Designing a nanobody against a Bradyrhizobium DUF465 domain-containing protein

The target, a DUF465 domain-containing protein from Bradyrhizobium: MGTNEIVECIRPLLARFSEDEEVVRRLAATDGTFDALCHQYCRVTDLLKVYEAEADQEAEVEWLKKRRAGLEEQLLTRIEGYQPQ

The starting nanobody, numbered sequentially along the chain: QVQLVESGGGLVQAEGSLRLSCLVSGDIFSTAILGWYRQAPGKQREFVARISSDGSTDYADSVRGRFTISKDNSKKTLYLQMGSLQPEDTAVYYCRLFSGSSYWGQGTQVTVSS

The predicted pose of the binder on its target:
């Protein structure tokens, strides 16, 4: 998954749209843990789109939403804590 | 569907305290990421504090130790206790609820005079 695809996926999370997009690009390129979190978040987001379209998937949707919230917290902590050098 | 209403802002002297509240309507309060952001005149909006659904908190370095974020799920209310206020804390404070999308309050003015 390339950096542009990561930014597209993460965009709803960002509070300061264009400024945070640059932070995401820099973190994705330089922090392997952040990159891994982005990939996990994007996968969970894609799974939610599928499961929310299905009836009778309430337990899976709730589990995925909890996982997404945990990933969102970790991503926001890194994005909003970023200190430019 | 989701509405956020801030209150508690006002004028306060340096070293004073204020408590902000954000009342949230809707069922997503307890599962959402909640936060406070602020925008001072002529500056970009900045992160202040965040609380996740499990109660984990994070703060901007500029407010760590002086501000405390908390929430009450039964009242669907997010709080920011602000202590040791300084003139540079003067800003419009916004609450944010994030759950797949962002929802923002209208903001409440905090003015800290010297």
């Amino acid at each position: 998954m390339g950096t542009n695809e990561i930014v597209e996926c993460i965009r709803p999370l960002l509070a300061r749209f264009s400024e945070d997009e640059e932070v995401v690009r820099r973190l994705a390129a330089t922090d392997g843990t952040f990159d891994a979190l982005c990939h996990q978040y994007c996968r969970v987001t894609d799974l939610l789109k599928v499961y929310e379209a299905e009836a009778d998937q309430e337990a899976e949707v709730e589990w995925l939403k909890k996982r997404r919230a945990g990933l969102e917290e970790q991503l926001l902590t890194r994005i909003e804590g970023y200190q430019p050098q | 569907q989701v509405q956020l209403v801030e209150s508690g802002g006002g004028l306060v002297q340096a070293e004073g305290s204020l408590r902000l509240s954000c009342l949230v309507s809707g069922d997503i309060f307890s599962t959402a990421i909640l936060g406070w952001y602020r925008q001072a005149p002529g500056k970009q909006r900045e992160f202040v504090a965040r609380i996740s659904s499990d109660g984990s908190t994070d703060y901007a370095d500029s407010v760590r130790g002086r501000f405390t974020i908390s929430k009450d799920n039964s009242k669907k209310t997010l709080y920011l206790q602000m202590g040791s206020l300084q003139p540079e804390d003067t800003a419009v404070y916004y609450c944010r609820l994030f759950s797949g999308s962002s929802y923002w309050g209208q903001g409440t003015q905090v003015t800290v005079s010297s």

All structures and effects on binding described here come from computer prediction, not from experiments.

The first mutant carries Asp58His in the binder's CDR2, where the aspartate only grazes the target's Thr77. This variant is predicted to bind about as well as the starting design. The histidine brushes the target's Glu73 and Thr77, and the binder's Arg45 loses a hydrogen bond to the backbone of target Ala15. Such light contact probably adds little, and the starting design remains the current lead.

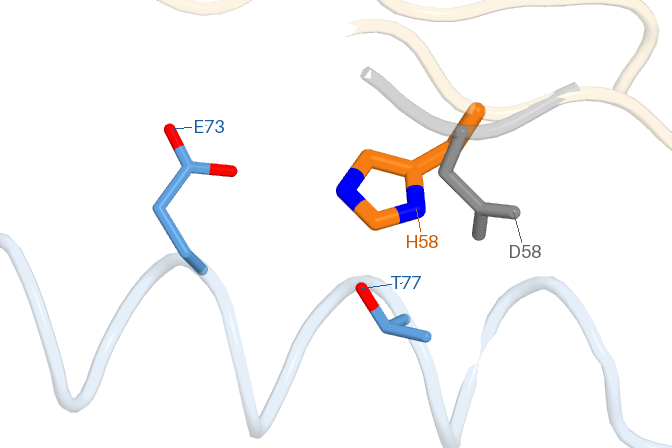
Asp58His near target Glu73 and Thr77, with the old side chain in gray, the new one in orange and target residues in blue. These views use one predicted model apiece and draw its polar contacts as dashes; the text goes by what most predictions agree on, which may be fewer bonds.

Next come Phe98Trp and Ser102Asn, both in CDR3. The phenylalanine rests against the target's Pro12, Leu13 and Glu72, while the serine just reaches Pro12. From what the model says, the pair likely diminishes binding sharply. No reliable bound arrangement emerges. Both side chains grow, so crowding is possible, but this mutant cannot tell us which is responsible.

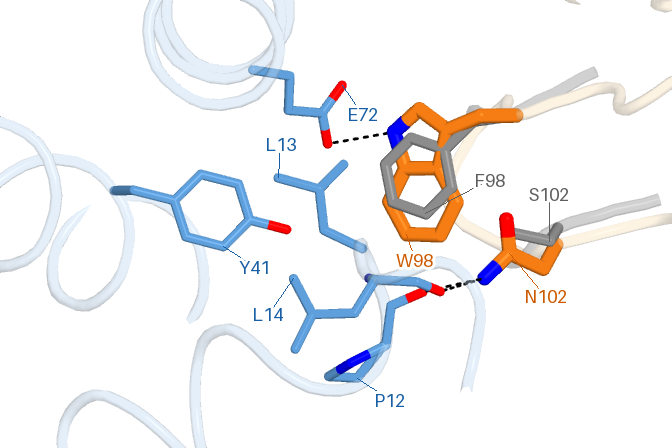
Phe98Trp and Ser102Asn with target Pro12, Leu13, Leu14, Tyr41 and Glu72.

Now Phe98Trp is paired with Ser99His, which replaces a CDR3 serine that has no lasting contact with the target. There is reason to expect that binding is neither stronger nor weaker, so the current lead stays. The tryptophan keeps the phenylalanine's contacts and adds a hydrogen bond to target Glu72, while the histidine finds no steady partner. Since tryptophan can fit here, suspicion for the previous result falls on Ser102Asn, although that change has not been tested alone.

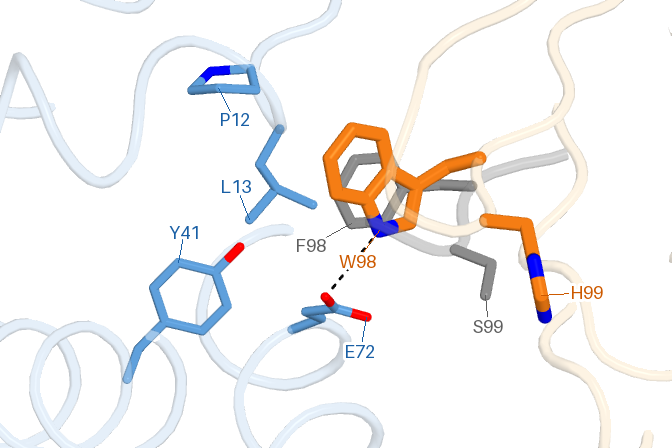
Phe98Trp and Ser99His with target Pro12, Leu13, Tyr41 and Glu72.

Gly100Arg puts a long, charged side chain in CDR3, where the glycine lightly touches target Pro12. The variant is predicted to bind far worse than the current lead, and the model cannot place it with confidence. The loop may need glycine's flexibility, or the arginine may have no room.

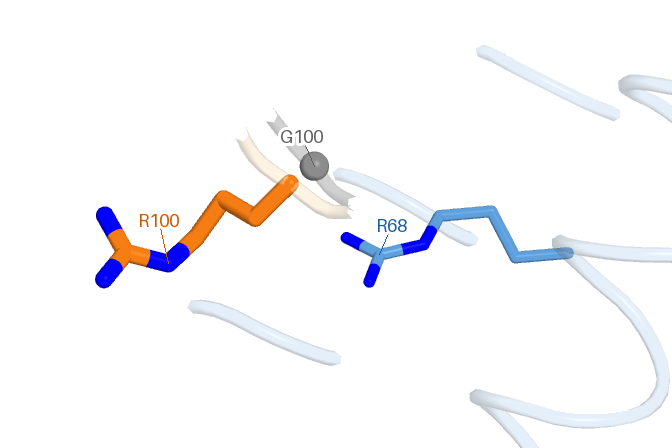
Gly100Arg laid onto the earlier design's pose, with target Arg68.

The following mutant combines Ile33Thr in CDR1 with Ser52Lys in CDR2. The isoleucine lies against the target's Glu72 and Leu76, and the serine against Glu73. The model suggests that together they diminish binding, and it gives no dependable complex. A lysine near a glutamate looks attractive on paper, but it may be too long, or threonine may give up useful nonpolar contact. The two effects cannot be separated.

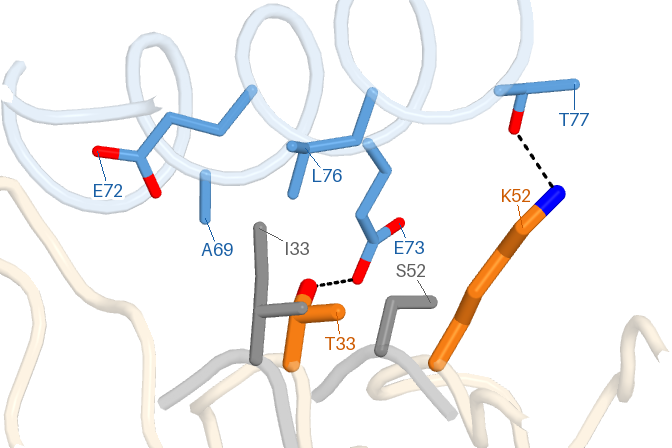
Ile33Thr and Ser52Lys with target Ala69, Glu72, Glu73, Leu76 and Thr77.

Gly100Ser gives the glycine beside target Pro12 a small polar side chain. We can expect this to make binding weaker than in the current lead. Again the docking is uncertain. With serine and arginine both unfavorable, charge cannot be the whole story, and the loop probably needs a bend or a close approach that only glycine allows.

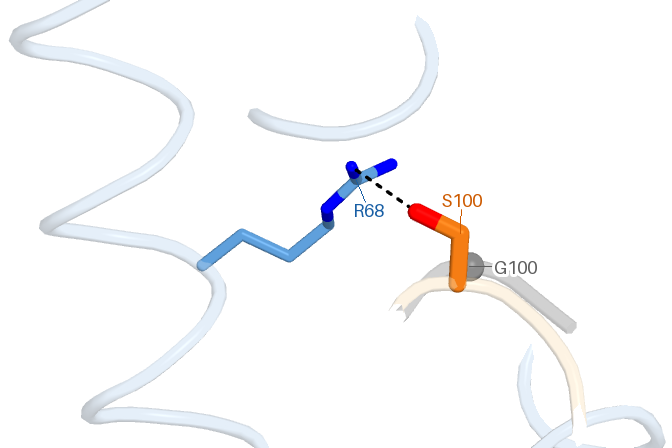
Gly100Ser with target Arg68.

Arg96Leu alters a CDR3 arginine that hydrogen bonds to the backbone of target Leu13 and leans on Ala15. The variant is predicted to bind much worse, with no trustworthy pose. A leucine side chain cannot donate a hydrogen bond, so a plausible cause is the loss of this hold on the target's loop region.

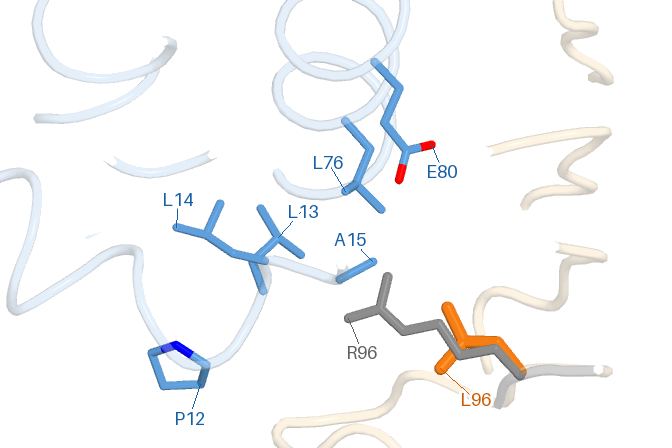
Arg96Leu laid onto the earlier design's pose, with target Pro12, Leu13, Leu14, Ala15, Leu76 and Glu80.

Arg50Gln and Arg96Lys arrive together. Arg96 holds the target's Leu13 backbone, as we have seen, while Arg50 in CDR2 lies along the target's Leu76, hydrogen bonds to Thr77 and forms a salt bridge with Glu80. According to the model, the pair likely diminishes binding greatly, and no convincing complex forms. Glutamine cannot make the salt bridge, and lysine keeps the charge but lacks arginine's broad hydrogen-bonding tip. Either loss could be responsible.

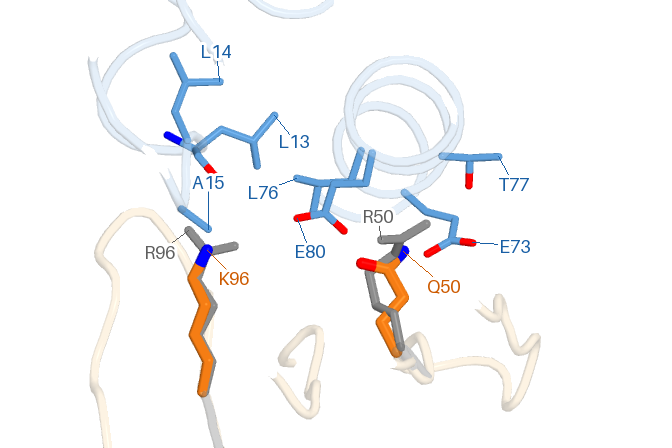
Arg50Gln and Arg96Lys laid onto the earlier design's pose, with target Leu13, Ala15, Leu76, Thr77 and Glu80 among the residues drawn.

Ser52Pro replaces the serine that sits against target Glu73. There is reason to expect weaker binding than with the current lead. The model settles on no firm pose, so contacts cannot explain the result. Proline removes the hydroxyl and constrains the backbone, and either might disturb CDR2.

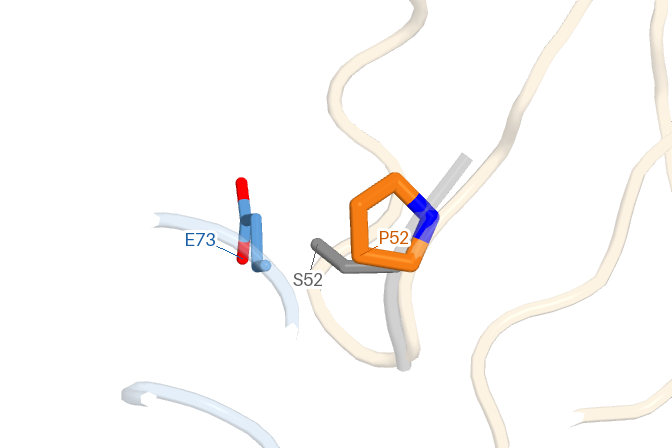
Ser52Pro with target Glu73.

One residue along, Ser53Gly removes a side chain that has no consistent target contact. This variant is predicted to bind about as well, and it is not carried forward. The glycine merely skims target Glu73, which suggests that the position lies at the edge of the interface.

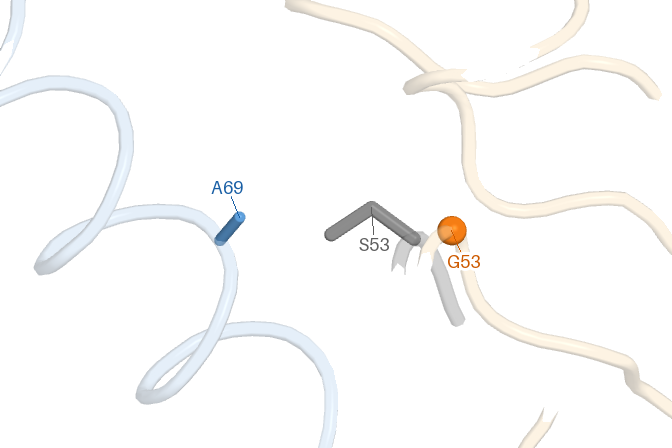
Ser53Gly with target Ala69.

Arg96Gln places a neutral polar residue where the arginine meets the target's Leu13 backbone and Ala15. From what the model says, it likely diminishes binding severely, and the complex is left unresolved. Glutamine can donate hydrogen bonds, yet it fares poorly, like leucine alone and lysine in its pair. The site therefore seems to need arginine's particular combination of reach, charge and shape.

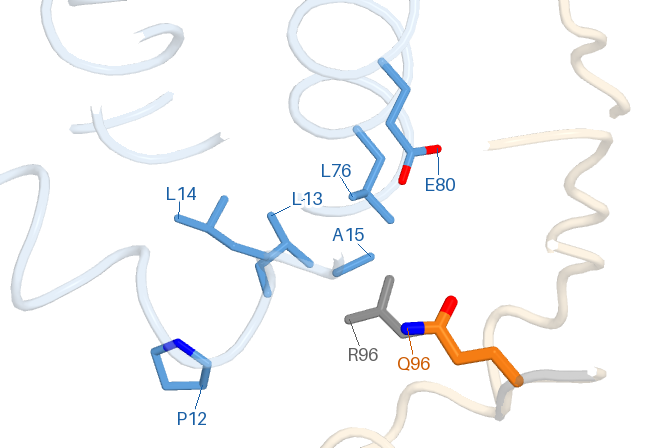
Arg96Gln laid onto the earlier design's pose, with target Pro12, Leu13, Leu14, Ala15, Leu76 and Glu80.

Ile33His exchanges the nonpolar CDR1 residue lying against the target's Glu72 and Leu76 for a polar ring. There is reason to expect that it makes binding stronger, and this mutant becomes the current lead. The histidine nestles against the target's Ala69, Glu72 and Glu73, hydrogen bonding to Glu72 and to the Ala69 backbone. This acidic stretch of helix probably suits a ring that can both pack and hydrogen bond, enough to outweigh the loss of the salt bridge between binder Arg50 and target Glu80.

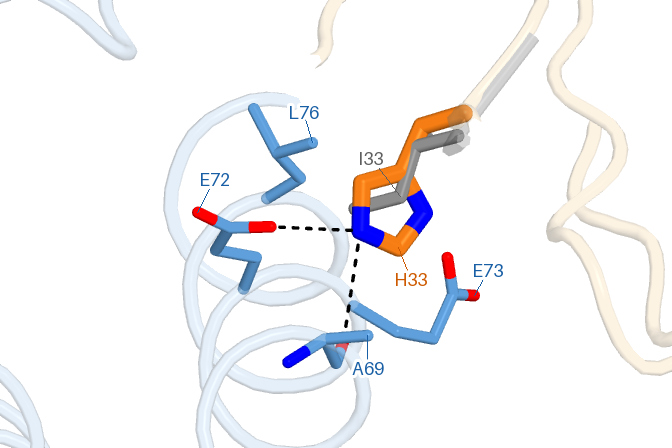
Ile33His with target Ala69, Glu72, Glu73 and Leu76.

With His33 in place, Arg50Tyr replaces an arginine that still contacts the target's Leu76 and hydrogen bonds to Thr77. The variant is predicted to bind far worse than the current lead and has no well-defined pose. Even without its salt bridge, the arginine may matter as a flexible positive group on an acidic surface, a role that a stiff, neutral ring cannot fill.

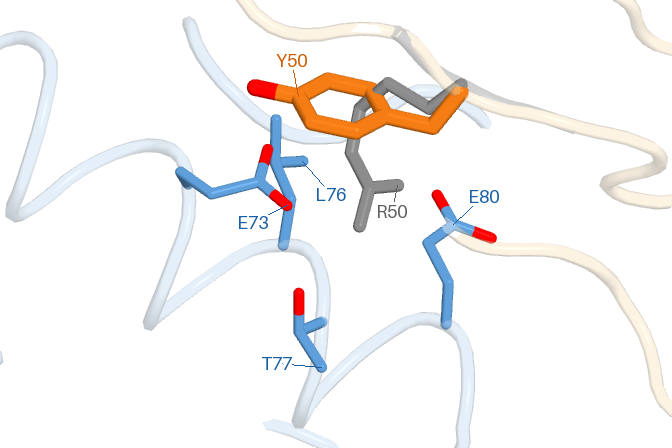
Arg50Tyr laid onto the earlier design's pose, with target Glu73, Leu76, Thr77 and Glu80.

His33Val comes with Ser102Gly. The histidine hydrogen bonds to the target's Ala69 and Glu72, and the serine faintly touches Pro12. The model indicates that the pair likely diminishes binding a great deal, and it finds no credible placement. Valine cannot make the histidine's hydrogen bonds, but glycine may also loosen CDR3, so neither change takes the blame alone.

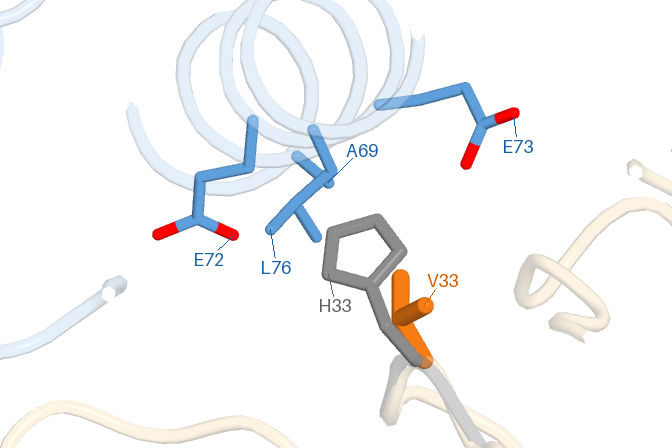
His33Val, from the mutant that also carries Ser102Gly, laid onto the earlier design's pose with target Ala69, Glu72, Glu73 and Leu76.

Asp58His now joins Phe98Leu. In the current lead, the aspartate grazes target Thr77, and the phenylalanine rests on the target's Pro12, Leu13 and Glu72. We can expect the pair to make binding stronger, and this mutant takes over as the current lead, keeping His33. His58 hydrogen bonds to target Glu73, while Leu98 keeps contact with the target's Leu13 and Glu72 and trades Pro12 for Leu76.

The neighbors adjust too. Binder Arg50 regains its salt bridge with target Glu80, and binder Ser52 switches from packing against Glu73 to hydrogen bonding with it. On the other hand, binder Asp54 comes close to the like-charged Glu73, binder Tyr37 loses its hydrogen bond to Glu80, and binder Arg96 leaves Ala15. Leucine may fit neatly between the target's leucines, while histidine removes a negative charge facing an acidic helix. Asp58His alone had no clear predicted effect, but that was before His33, so the credit stays with the pair.

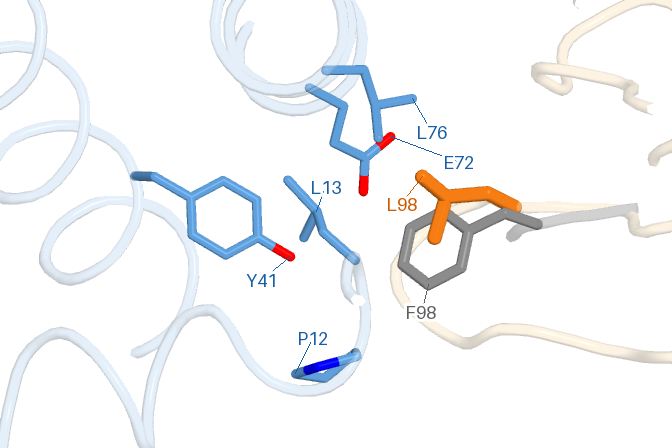
Phe98Leu, from the mutant that also carries Asp58His, with target Pro12, Leu13, Tyr41, Glu72 and Leu76.

Leu98Tyr puts an aromatic ring in place of the leucine contacting the target's Leu13, Glu72 and Leu76. The variant is predicted to bind far worse than the current lead. Tyrosine retains only Leu13, and CDR3 loses hydrogen bonds from Arg96 to the target's Pro12 backbone and from the Gly100 backbone to target Glu72. Binder Tyr37 recovers its bond to Glu80 and binder Asp54 moves away from Glu73, but apparently neither compensates. Size alone is a poor explanation, since phenylalanine and tryptophan fitted in earlier designs. The hydroxyl may instead be ill suited to this largely nonpolar spot.

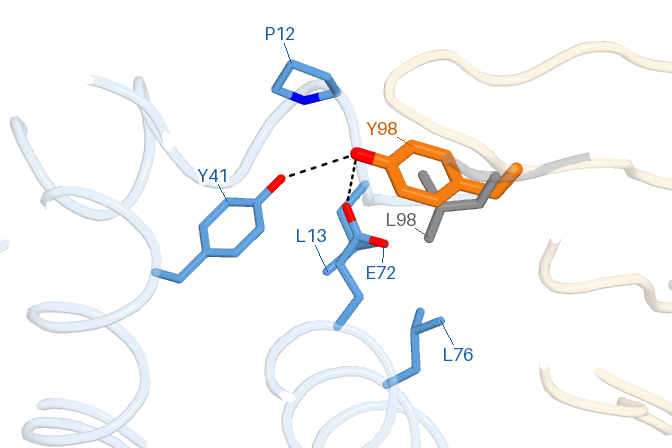
Leu98Tyr with target Pro12, Leu13, Tyr41, Glu72 and Leu76.

Another mutant combines Arg50Tyr with Ser99Thr. In the current lead, the arginine forms salt bridges with the target's Glu73 and Glu80, hydrogen bonds to Thr77 and lies along Leu76, while the serine brushes the target's Arg68 and Glu72. From what the model says, the pair likely diminishes binding sharply. Threonine keeps the serine's light contacts, but tyrosine keeps only Leu76. Binder Leu98 also loses Leu76, although binder Tyr37 and Ser52 regain contacts with Glu80 and Glu73, respectively. Given the earlier result for Arg50Tyr alone, losing the arginine is the probable cause.

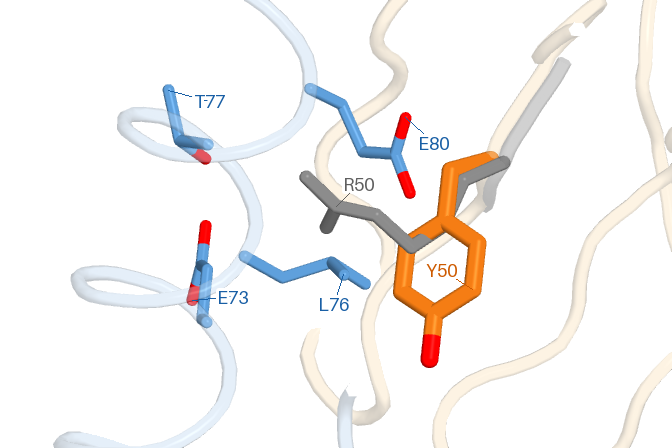
Arg50Tyr, from the mutant that also carries Ser99Thr, with target Glu73, Leu76, Thr77 and Glu80.

The best design overall carries Ile33His, Asp58His and Phe98Leu. It is predicted to bind far better than the starting nanobody, though the modelled interface is only moderately confident.

Its sequence is: QVQLVESGGGLVQAEGSLRLSCLVSGDIFSTAHLGWYRQAPGKQREFVARISSDGSTHYADSVRGRFTISKDNSKKTLYLQMGSLQPEDTAVYYCRLLSGSSYWGQGTQVTVSS

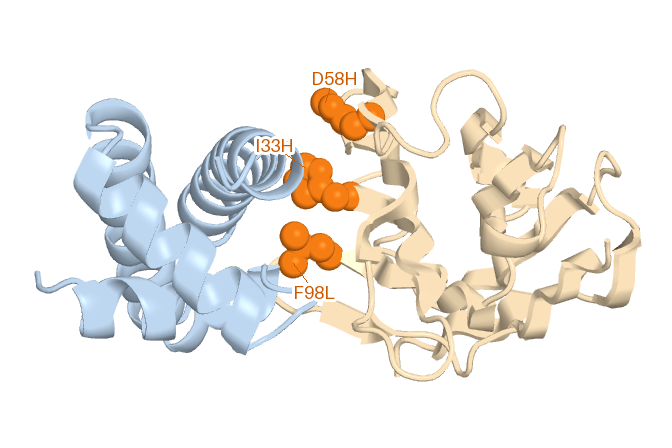
The whole final complex, with the target in pale blue, the binder in pale orange and the side chains that differ from the start as orange spheres.

Along the target's acidic helix, the predictions favor positive charge and hydrogen-bond donors. Binder Arg50 spans Glu73, Thr77 and Glu80, His33 engages Ala69 and Glu72, and Ser52 and His58 meet Glu73. Near the target's Pro12 and Leu13, they favor arginine at binder position 96 to grip the backbone, a nonpolar residue such as leucine at 98, and glycine at 100. Serine at 102, which finally hydrogen bonds to the Pro12 backbone, seems worth keeping, though it was never changed alone. The binder's framework completes the interface, with Tyr37 and Trp104 against target Ala15, Gln44 against Glu19 and Phe47 against Glu80.

The predictions argue against replacing the binder's Arg50 or Arg96, adding a side chain at 100, or placing proline at 52 or tyrosine at 98. Binder positions 53 and 99 appear more forgiving, and the closeness of binder Asp54 to target Glu73 remains a possible repulsion that no mutant has addressed directly.